# Nanobody mutations at an interface with cytochrome P460

The target is cytochrome P460 from Pseudomonadota: MKTTLPVSPTSRAQAPGAPQAKRNRFGSIGAASLLACAIGFTPALHAKEIAVGDGSFKCLNDMVKVRHFYVDNLLGNRAATIKVAERGKGKYPPGSVVQLIPGEVMVKHPDGFNPATRDWEFFELDVSKDGSRIRRRGFVDVVNRFGGNCFACHAKARPEFDMVCEIDHGCDPIPITRRMLAALQKTDPRCSAPAALADDDRLALKELDEVLKTMTMPAGPK

The starting nanobody, numbered sequentially along its chain, is: QVQLQESGGGLVQAGGSLRLSCTTSGFFINLGIISWFRQAPGEEREFVGAIDTSLGTTDYADSVKGRFTISRDNAKNTFYLQMNSLKTEDTAVYYCAKALVVDNVWNPSEWSYWGQGTQVTVSS

The predicted pose of the binder on its target:
């Protein structure tokens, strides 16, 4: 058995929780100390890293569908994420989850966490009836199961689209139709009530199989 | 790129058991179906059995029902064919195959991806 890419799930897991700077509150007092104590101690520029694990990702039907993809927010601010997604442009808020198909997802970290990827982290998931398992994660080096680099494709979106690819956003076109995507989305094994596949869905999946045999994806950044 | 790789073939005496593995790479989700086929010298490929990866339901050729079992190890992206009570007529090259959807499981042309095969030889 030969595997061109590592399939082991364990080697590069991000450690949770970079230490948050902790302010001491002790009895040394100057005039500047009084203002610091009164203003509060929210280190807004050091927003907590979002903890992302297997349990962060759920059945597409438990997310909110916008046009042809699904959104959620790991910090609870779904309304703000939905608003950006429905507008079709603008900066996604921290915690945003954007997912087109069950095995691939991107998550927005706090502002400034990784400027090179506009704070998006990319994930490859192994999905099953038992849920999600993170197979790969990262910012610039994640290669999806089809051989494409997630960052390389998403970085071609024009800046107003915040790395999110839809038609005319500047991303490379892919030979996957709306009908193929819709049929594939219905196959999400994480959903407890699987969607019934109509005859047209089954045809679209057969066509998708043929496309996947010849599909090529952009190489990673150079 | 989707790849399938069989392993676990070999020589075994009639009445014995053998477990084949099909390791998948490049894909992980779908309604997709994994199957086993076999081909004896001079014969056409014959359906052995299949498993629906979403539902876990299985189907088997009549010639192997009760003797062969397909199972899955979710942690390893690996599917197994457990072959018990082996007979000399089970001698063949065994292939795993995959498709997102299949209408007629026994028809080789409906399967999109194929492994290279592993030889199973059952001696009397």
């Amino acid at each position: 058995m030969k595997t061109t890419l590592p399939v082991s799930p364990t080697s590069r897991a991000q450690a949770p929780g970079a230490p948050q700077a902790k302010r001491n509150r002790f009895g040394s007092i100057g005039a500047a100390s009084l203002l610091a104590c009164a203003i509060g101690f929210t280190p807004a520029l050091h927003a907590k890293e979002i903890a992302v694990g297997d349990g962060s990702f759920k059945c597409l039907n438990d997310m909110v569908k916008v046009r042809h993809f699904y959104v959620d927010n790991l910090l609870g601010n779904r309304a703000a994420t939905i608003k950006v997604a429905e507008r079709g442009k603008g900066k996604y808020p921290p915690g945003s989850v954007v997912q087109l198909i069950p095995g691939e997802v991107m998550v927005k970290h706090p502002d400034g966490f990784n400027p090179a990827t506009r704070d998006w982290e990319f994930f490859e998931l192994d999905v099953s009836k038992d849920g999600s398992r993170i197979r790969r994660r990262g910012f610039v080096d994640v290669v999806n199961r089809f051989g494409g680099n997630c960052f390389a494709c998403h970085a071609k979106a024009r800046p107003e689209f915040d790395m999110v690819c839809e038609i005319d956003h500047g991303c490379d076109p892919i030979p996957i139709t709306r009908r193929m995507l819709a049929a594939l989305q219905k196959t999400d094994p994480r959903c407890s009530a699987p969607a019934a596949l109509a005859d047209d869905d089954r045809l679209a999946l057969k066509e998708l199989d043929e496309v996947l045999k010849t599909m090529t994806m952009p190489a990673g950044p150079k | 790129q989707v790849q399938l790789q069989e392993s676990g073939g070999g020589l075994v005496q009639a009445g014995g058991s053998l477990r084949l593995s099909c390791t998948t790479s490049g894909f992980f989700i779908n309604l997709g179906i994994i199957s086993w086929f076999r081909q004896a010298p001079g014969e056409e490929r014959e359906f052995v059995g299949a498993i629906d990866t979403s539902l876990g339901t299985t189907d088997y050729a009549d010639s192997v029902k009760g003797r062969f079992t397909i199972s899955r190890d979710n942690a390893k992206n690996t599917f197994y064919l457990q072959m018990n009570s082996l007979k000399t007529e089970d001698t063949a090259v065994y292939y795993c195959a995959k498709a997102l959807v299949v209408d007629n499981v026994w028809n080789p042309s409906e399967w999109s991806y194929w492994g290279q095969g592993t030889q199973v030889t059952v001696s009397s």

All structures and binding outcomes here are computer predictions, not measurements.

## Trial 1: S54G

Binder Ser54, in CDR2, only grazes target Lys129 and Pro189. What does removing its side chain do?

Predicted binding is greatly improved, and S54G enters the parent sequence, the base for subsequent mutations. The pose shifts, and Gly54 forms a backbone-to-backbone hydrogen bond with Lys129. Binder Leu55 gains packing on Pro189, and binder Asn74 a hydrogen bond to target Arg133. Glycine probably allows a closer approach or a backbone shape that serine resists.

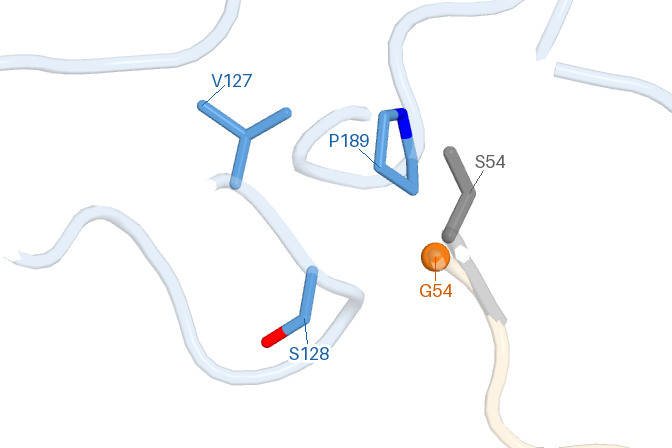
S54G, with the old residue in gray, the new in orange, and target Val127, Ser128 and Pro189 in blue. The close-ups each come from a single predicted structure, whose polar contacts are dashed; some don't hold up in repeat predictions, and the text doesn't count them.

## Trial 2: T53I

Binder Thr53, next door in CDR2, brushes target Ser128. How does nonpolar isoleucine compare?

The design ranks better, and T53I is carried forward. Ile53 makes no lasting target contact, but the pose moves and binder Phe28 gains backbone hydrogen bonds with target Arg145. The benefit therefore seems indirect.

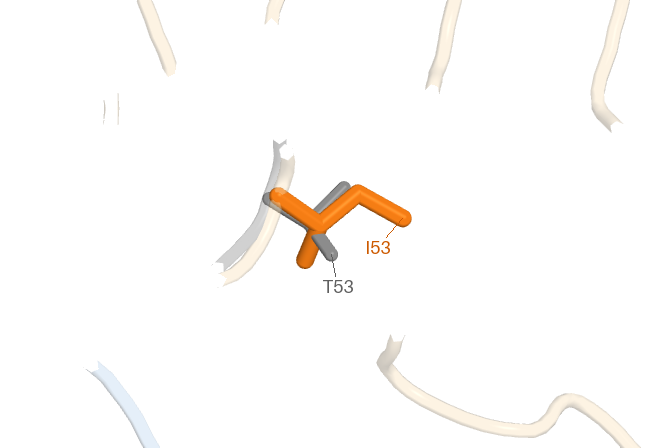
The T53I site in the binder.

## Trial 3: V101P

In CDR3, binder Val101 rests against Arg202, Leu205 and Lys206 on a target helix. What happens with proline here?

Predicted binding is sharply reduced, so valine stays. In a shifted pose, Pro101 keeps Leu205 and Lys206 but loses Arg202. Its ring restricts the backbone, which may spoil the loop's fit.

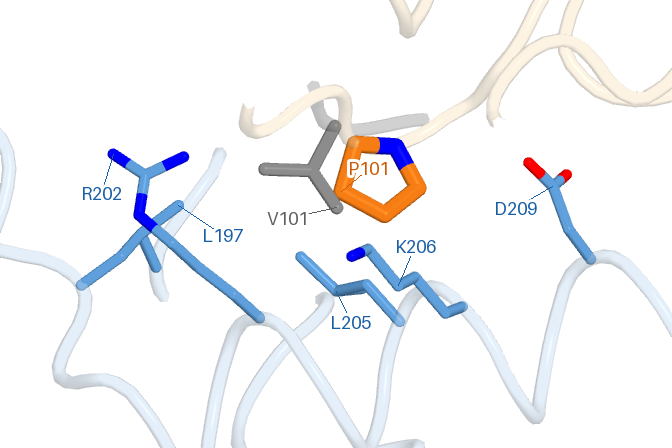
V101P beside target Arg202, Leu205 and Lys206.

## Trial 4: I29V

Binder Ile29, in CDR1, lies against target Phe146 and Leu212. What follows from trimming it by one carbon to valine?

The variant ranks lower and is dropped. Val29 holds no steady contact, and binder Phe28 takes up Phe146 and Leu212 while losing its hydrogen bonds with target Arg145. Valine may be too short to reach this hydrophobic patch.

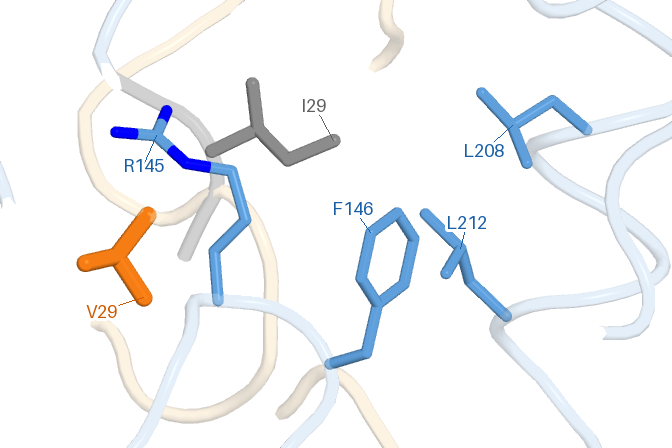
I29V with target Arg145, Phe146, Leu208 and Leu212.

## Trial 5: V101E

Binder Val101 touches target Leu205 and the positively charged Arg202 and Lys206. How does negatively charged glutamate fare?

It ranks far worse, and the parent sequence stands. Glu101 packs against Arg202 and Leu205 but forms no salt bridge, and in the altered pose binder Asp103 loses its own bridge to Arg202. The site seems to suit compact nonpolar packing despite the nearby charges.

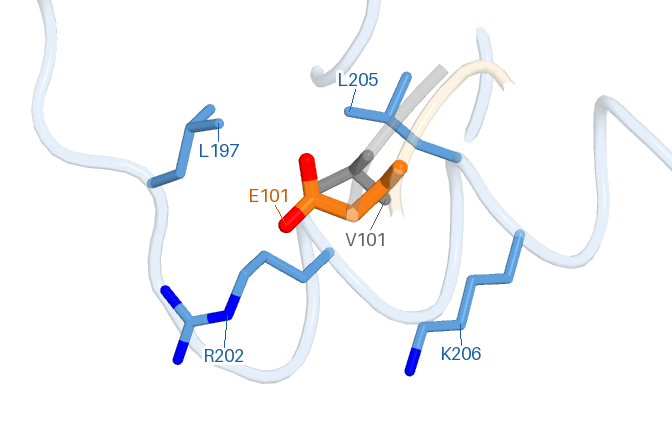
V101E among target Leu197, Arg202, Leu205 and Lys206.

## Trial 6: I29G

What if binder Ile29, which contacts target Phe146 and Leu212, becomes glycine?

The mutation is expected to hurt and is not kept. The binder repositions, Gly29 merely skims target Arg145, and binder Phe27 and Phe28 move onto Leu212. As with valine, lost hydrophobic reach is a plausible cause.

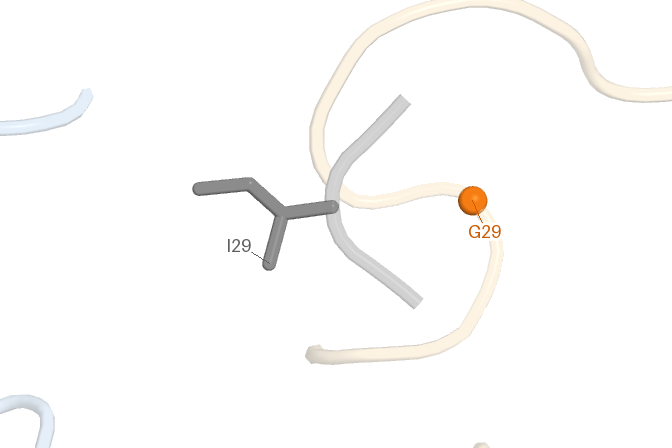
The I29G site in the binder.

## Trial 7: G54S

Binder Gly54 shares a backbone hydrogen bond with target Lys129. With binder Ile53 now present, what does restoring serine do?

Predicted binding is greatly reduced, so glycine remains. Ser54 sits against target Pro189, the pose shifts and the Lys129 bond disappears. The preference for glycine evidently survives the neighboring mutation.

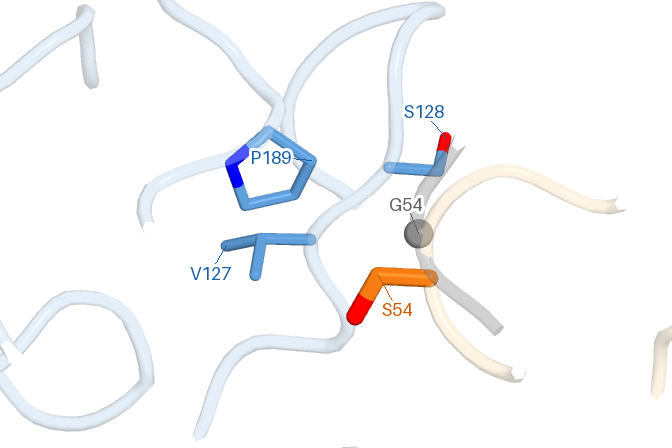
G54S near target Val127, Ser128 and Pro189.

## Trial 8: G54A

Alanine adds a methyl group to binder Gly54, the backbone partner of target Lys129. How does it rank?

It ranks lower, though by less than serine, and is set aside. Ala54 also trades the Lys129 bond for contact with target Pro189 in a shifted pose. Even a methyl group appears to obstruct the backbone pairing.

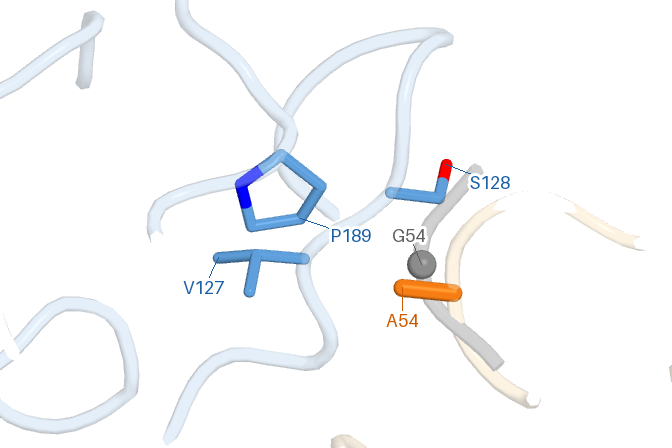
G54A near target Val127, Ser128 and Pro189.

## Trial 9: G54V

What happens when branched, hydrophobic valine replaces binder Gly54 opposite target Lys129?

The design ranks far lower, leaving the parent sequence as it is. Val54 meets target Pro189 without the Lys129 bond, and the shifted binder loses Phe27's packing on target Arg145 and Gly147. Nonpolar contact apparently cannot make up for the close backbone fit.

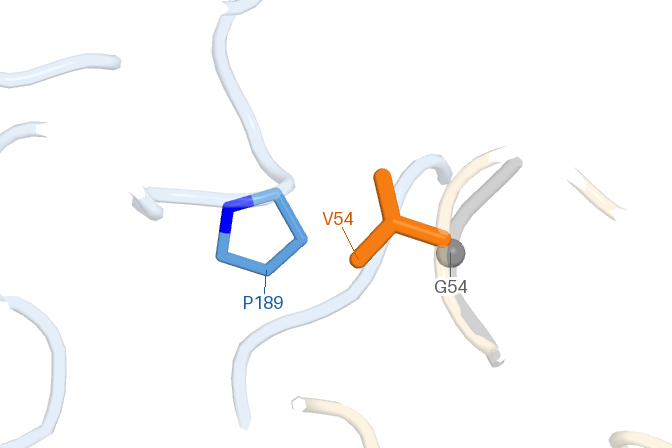
G54V beside target Pro189.

## Trial 10: F27Y

Binder Phe27, in CDR1, lies along target Arg145, Phe146 and Gly147. What does tyrosine's extra hydroxyl do?

Predicted binding is essentially unchanged, and phenylalanine stays. Tyr27 retains Arg145 and Phe146. Binder Phe28 swaps its Arg145 hydrogen bonds for packing on target Phe146 and Leu212, so gains and losses may balance.

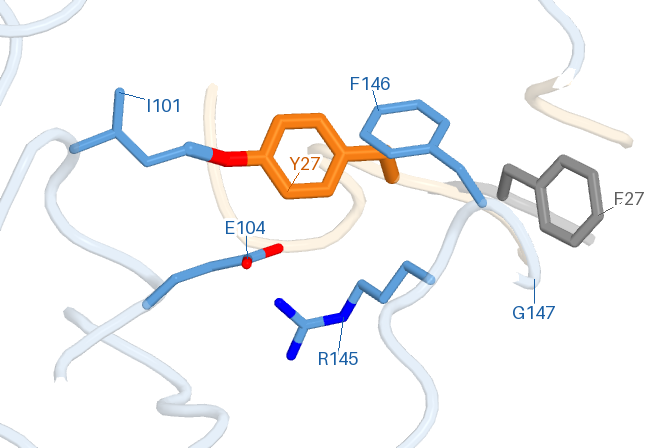
F27Y with target Arg145, Phe146 and Gly147.

## Trial 11: Y113Q

Binder Tyr113, in CDR3, hydrogen-bonds to the backbone of target Asp209 and leans on target Lys213. How does glutamine compare?

It ranks about the same and is not adopted. Gln113 makes only glancing contact with both residues, which suggests that the tyrosine's interactions add little in this parent sequence.

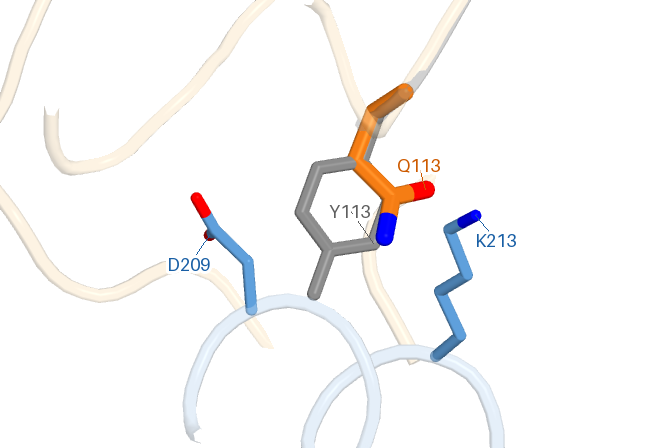
Y113Q beside target Asp209 and Lys213.

## Trial 12: L31E

Binder Leu31, in CDR1, touches target Pro189. What comes of exchanging it for charged glutamate?

Predicted binding is improved, and L31E joins the parent sequence. Glu31 packs against target Arg145 and forms a salt bridge with it. As the pose shifts, binder Phe27 gains target Leu212 and binder Phe28 gains target Ile101 and Arg145, while binder Ile29 leaves its hydrophobic patch. Both the charge pairing and the aromatic repacking may contribute.

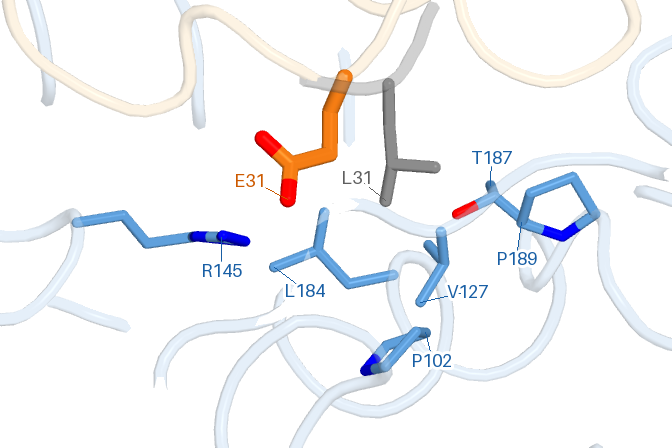
L31E with target Arg145, Leu184 and Pro189.

## Trial 13: L55V

Binder Leu55, in CDR2, rests on target Pro189. How does the shorter valine perform?

It ranks much worse, so leucine is retained. Val55 contacts target Ser8 instead. Binder Glu31 also loses packing on target Arg145, and binder Tyr113 loses contacts with target Asp209. Leucine's length probably matters for reaching Pro189.

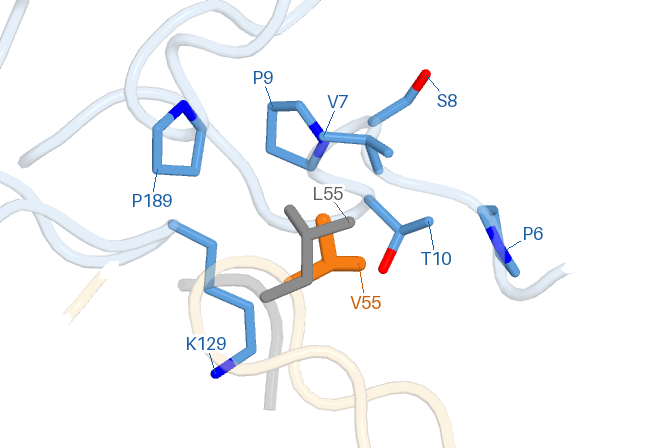
L55V with target Ser8, Lys129 and Pro189.

## Trial 14: W106D

Binder Trp106, in CDR3, has no persistent target contact. What is the effect of a small, acidic aspartate?

Predicted binding is about the same, and tryptophan stays. Asp106 finds no steady partner either, although binder Phe28 picks up target Leu208. Position 106 seems to contribute little to the interface.

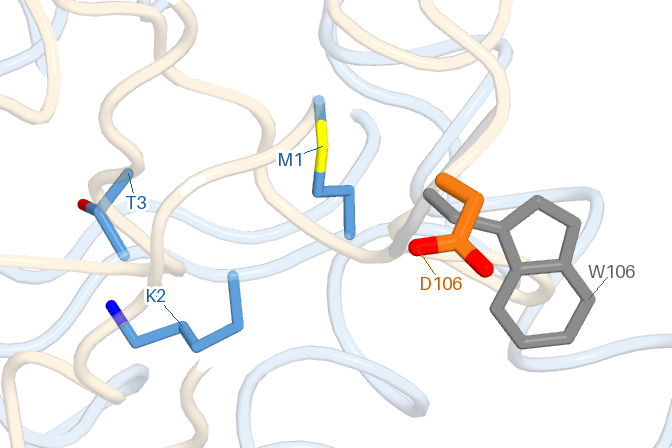
W106D with target Met1, Lys2 and Thr3.

## Trial 15: G54E

Binder Gly54 pairs with the backbone of target Lys129. How does glutamate fare near this lysine?

It is expected to hurt substantially and is discarded. Glu54 lies against target Pro189, losing the backbone bond and gaining no salt bridge. No other contacts change, which points to a local cause.

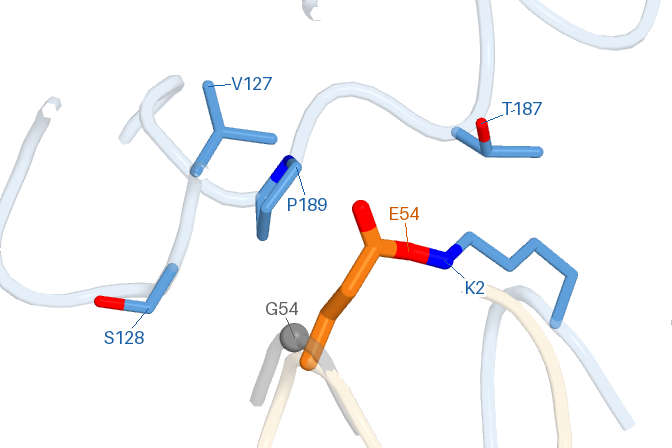
G54E near target Val127, Ser128, Thr187 and Pro189.

## Trial 16: G54S

The parent sequence now includes Glu31, and its Gly54 still bonds to target Lys129. What does serine at position 54 do in this setting?

Predicted binding is again greatly reduced, and glycine is kept. Ser54 exchanges the bond for contact with target Pro189, which binder Leu55 loses as the pose moves. The Glu31 salt bridge does not seem to relax the need for glycine.

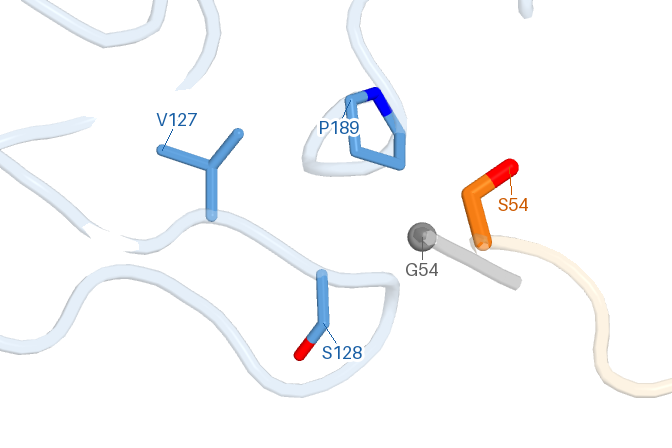
G54S with target Val127, Ser128 and Pro189.

## Trial 17: S112F

Binder Ser112, in CDR3, touches and hydrogen-bonds to target Asp209, and makes a backbone hydrogen bond to target Lys213. What happens with phenylalanine?

The variant ranks far lower, so serine remains. Phe112 packs against target Asp209 and Glu210 but makes neither hydrogen bond. The pose changes, and binder Glu31 loses its salt bridge to target Arg145. A bulky nonpolar ring probably fits poorly on this acidic stretch of helix.

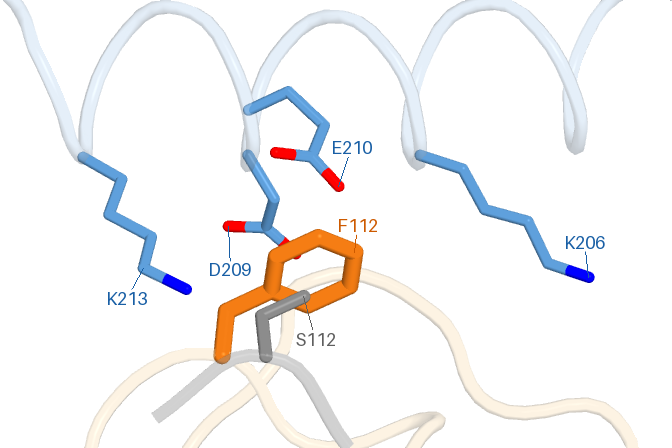
S112F beside target Lys206, Asp209, Glu210 and Lys213.

## The final design

The best design carries L31E, T53I and S54G, ranks far better than the start, and has a confidently predicted interface.

Its sequence is: QVQLQESGGGLVQAGGSLRLSCTTSGFFINEGIISWFRQAPGEEREFVGAIDIGLGTTDYADSVKGRFTISRDNAKNTFYLQMNSLKTEDTAVYYCAKALVVDNVWNPSEWSYWGQGTQVTVSS

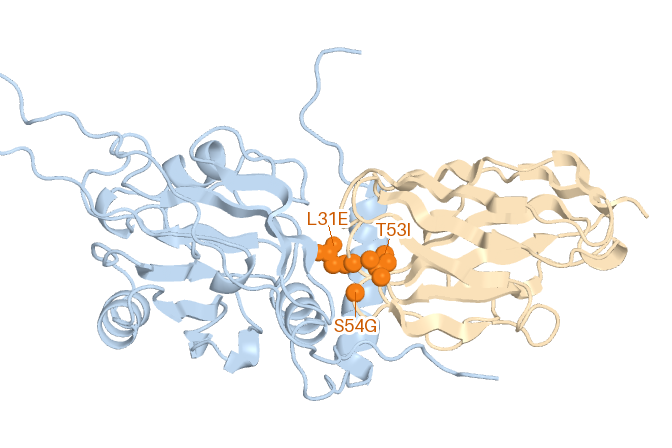
The final complex, with the target pale blue, the binder pale orange, and L31E, T53I and S54G as orange spheres.

## What this target wants from a binder

In CDR2, the predictions favor binder Gly54 for backbone pairing with target Lys129, and binder Leu55 for reaching target Pro189. Binder Ile53 appears to help indirectly.

In CDR1, they favor acidic Glu31 opposite target Arg145. The binder's aromatic Phe27 and Phe28 cover a hydrophobic surface that includes target Phe146 and Leu212.

In CDR3, they favor compact, nonpolar Val101 against target Arg202, Leu205 and Lys206, and small, polar Ser112 at target Asp209. Binder Leu100 adds packing and binder Asp103 adds salt bridges along this helix, though neither is tested by mutation.

Binder mutations F27Y, W106D and Y113Q look tolerated. The predictions argue against adding a side chain at binder position 54, shortening Ile29 or Leu55, placing proline or glutamate at 101, and putting a bulky ring at 112.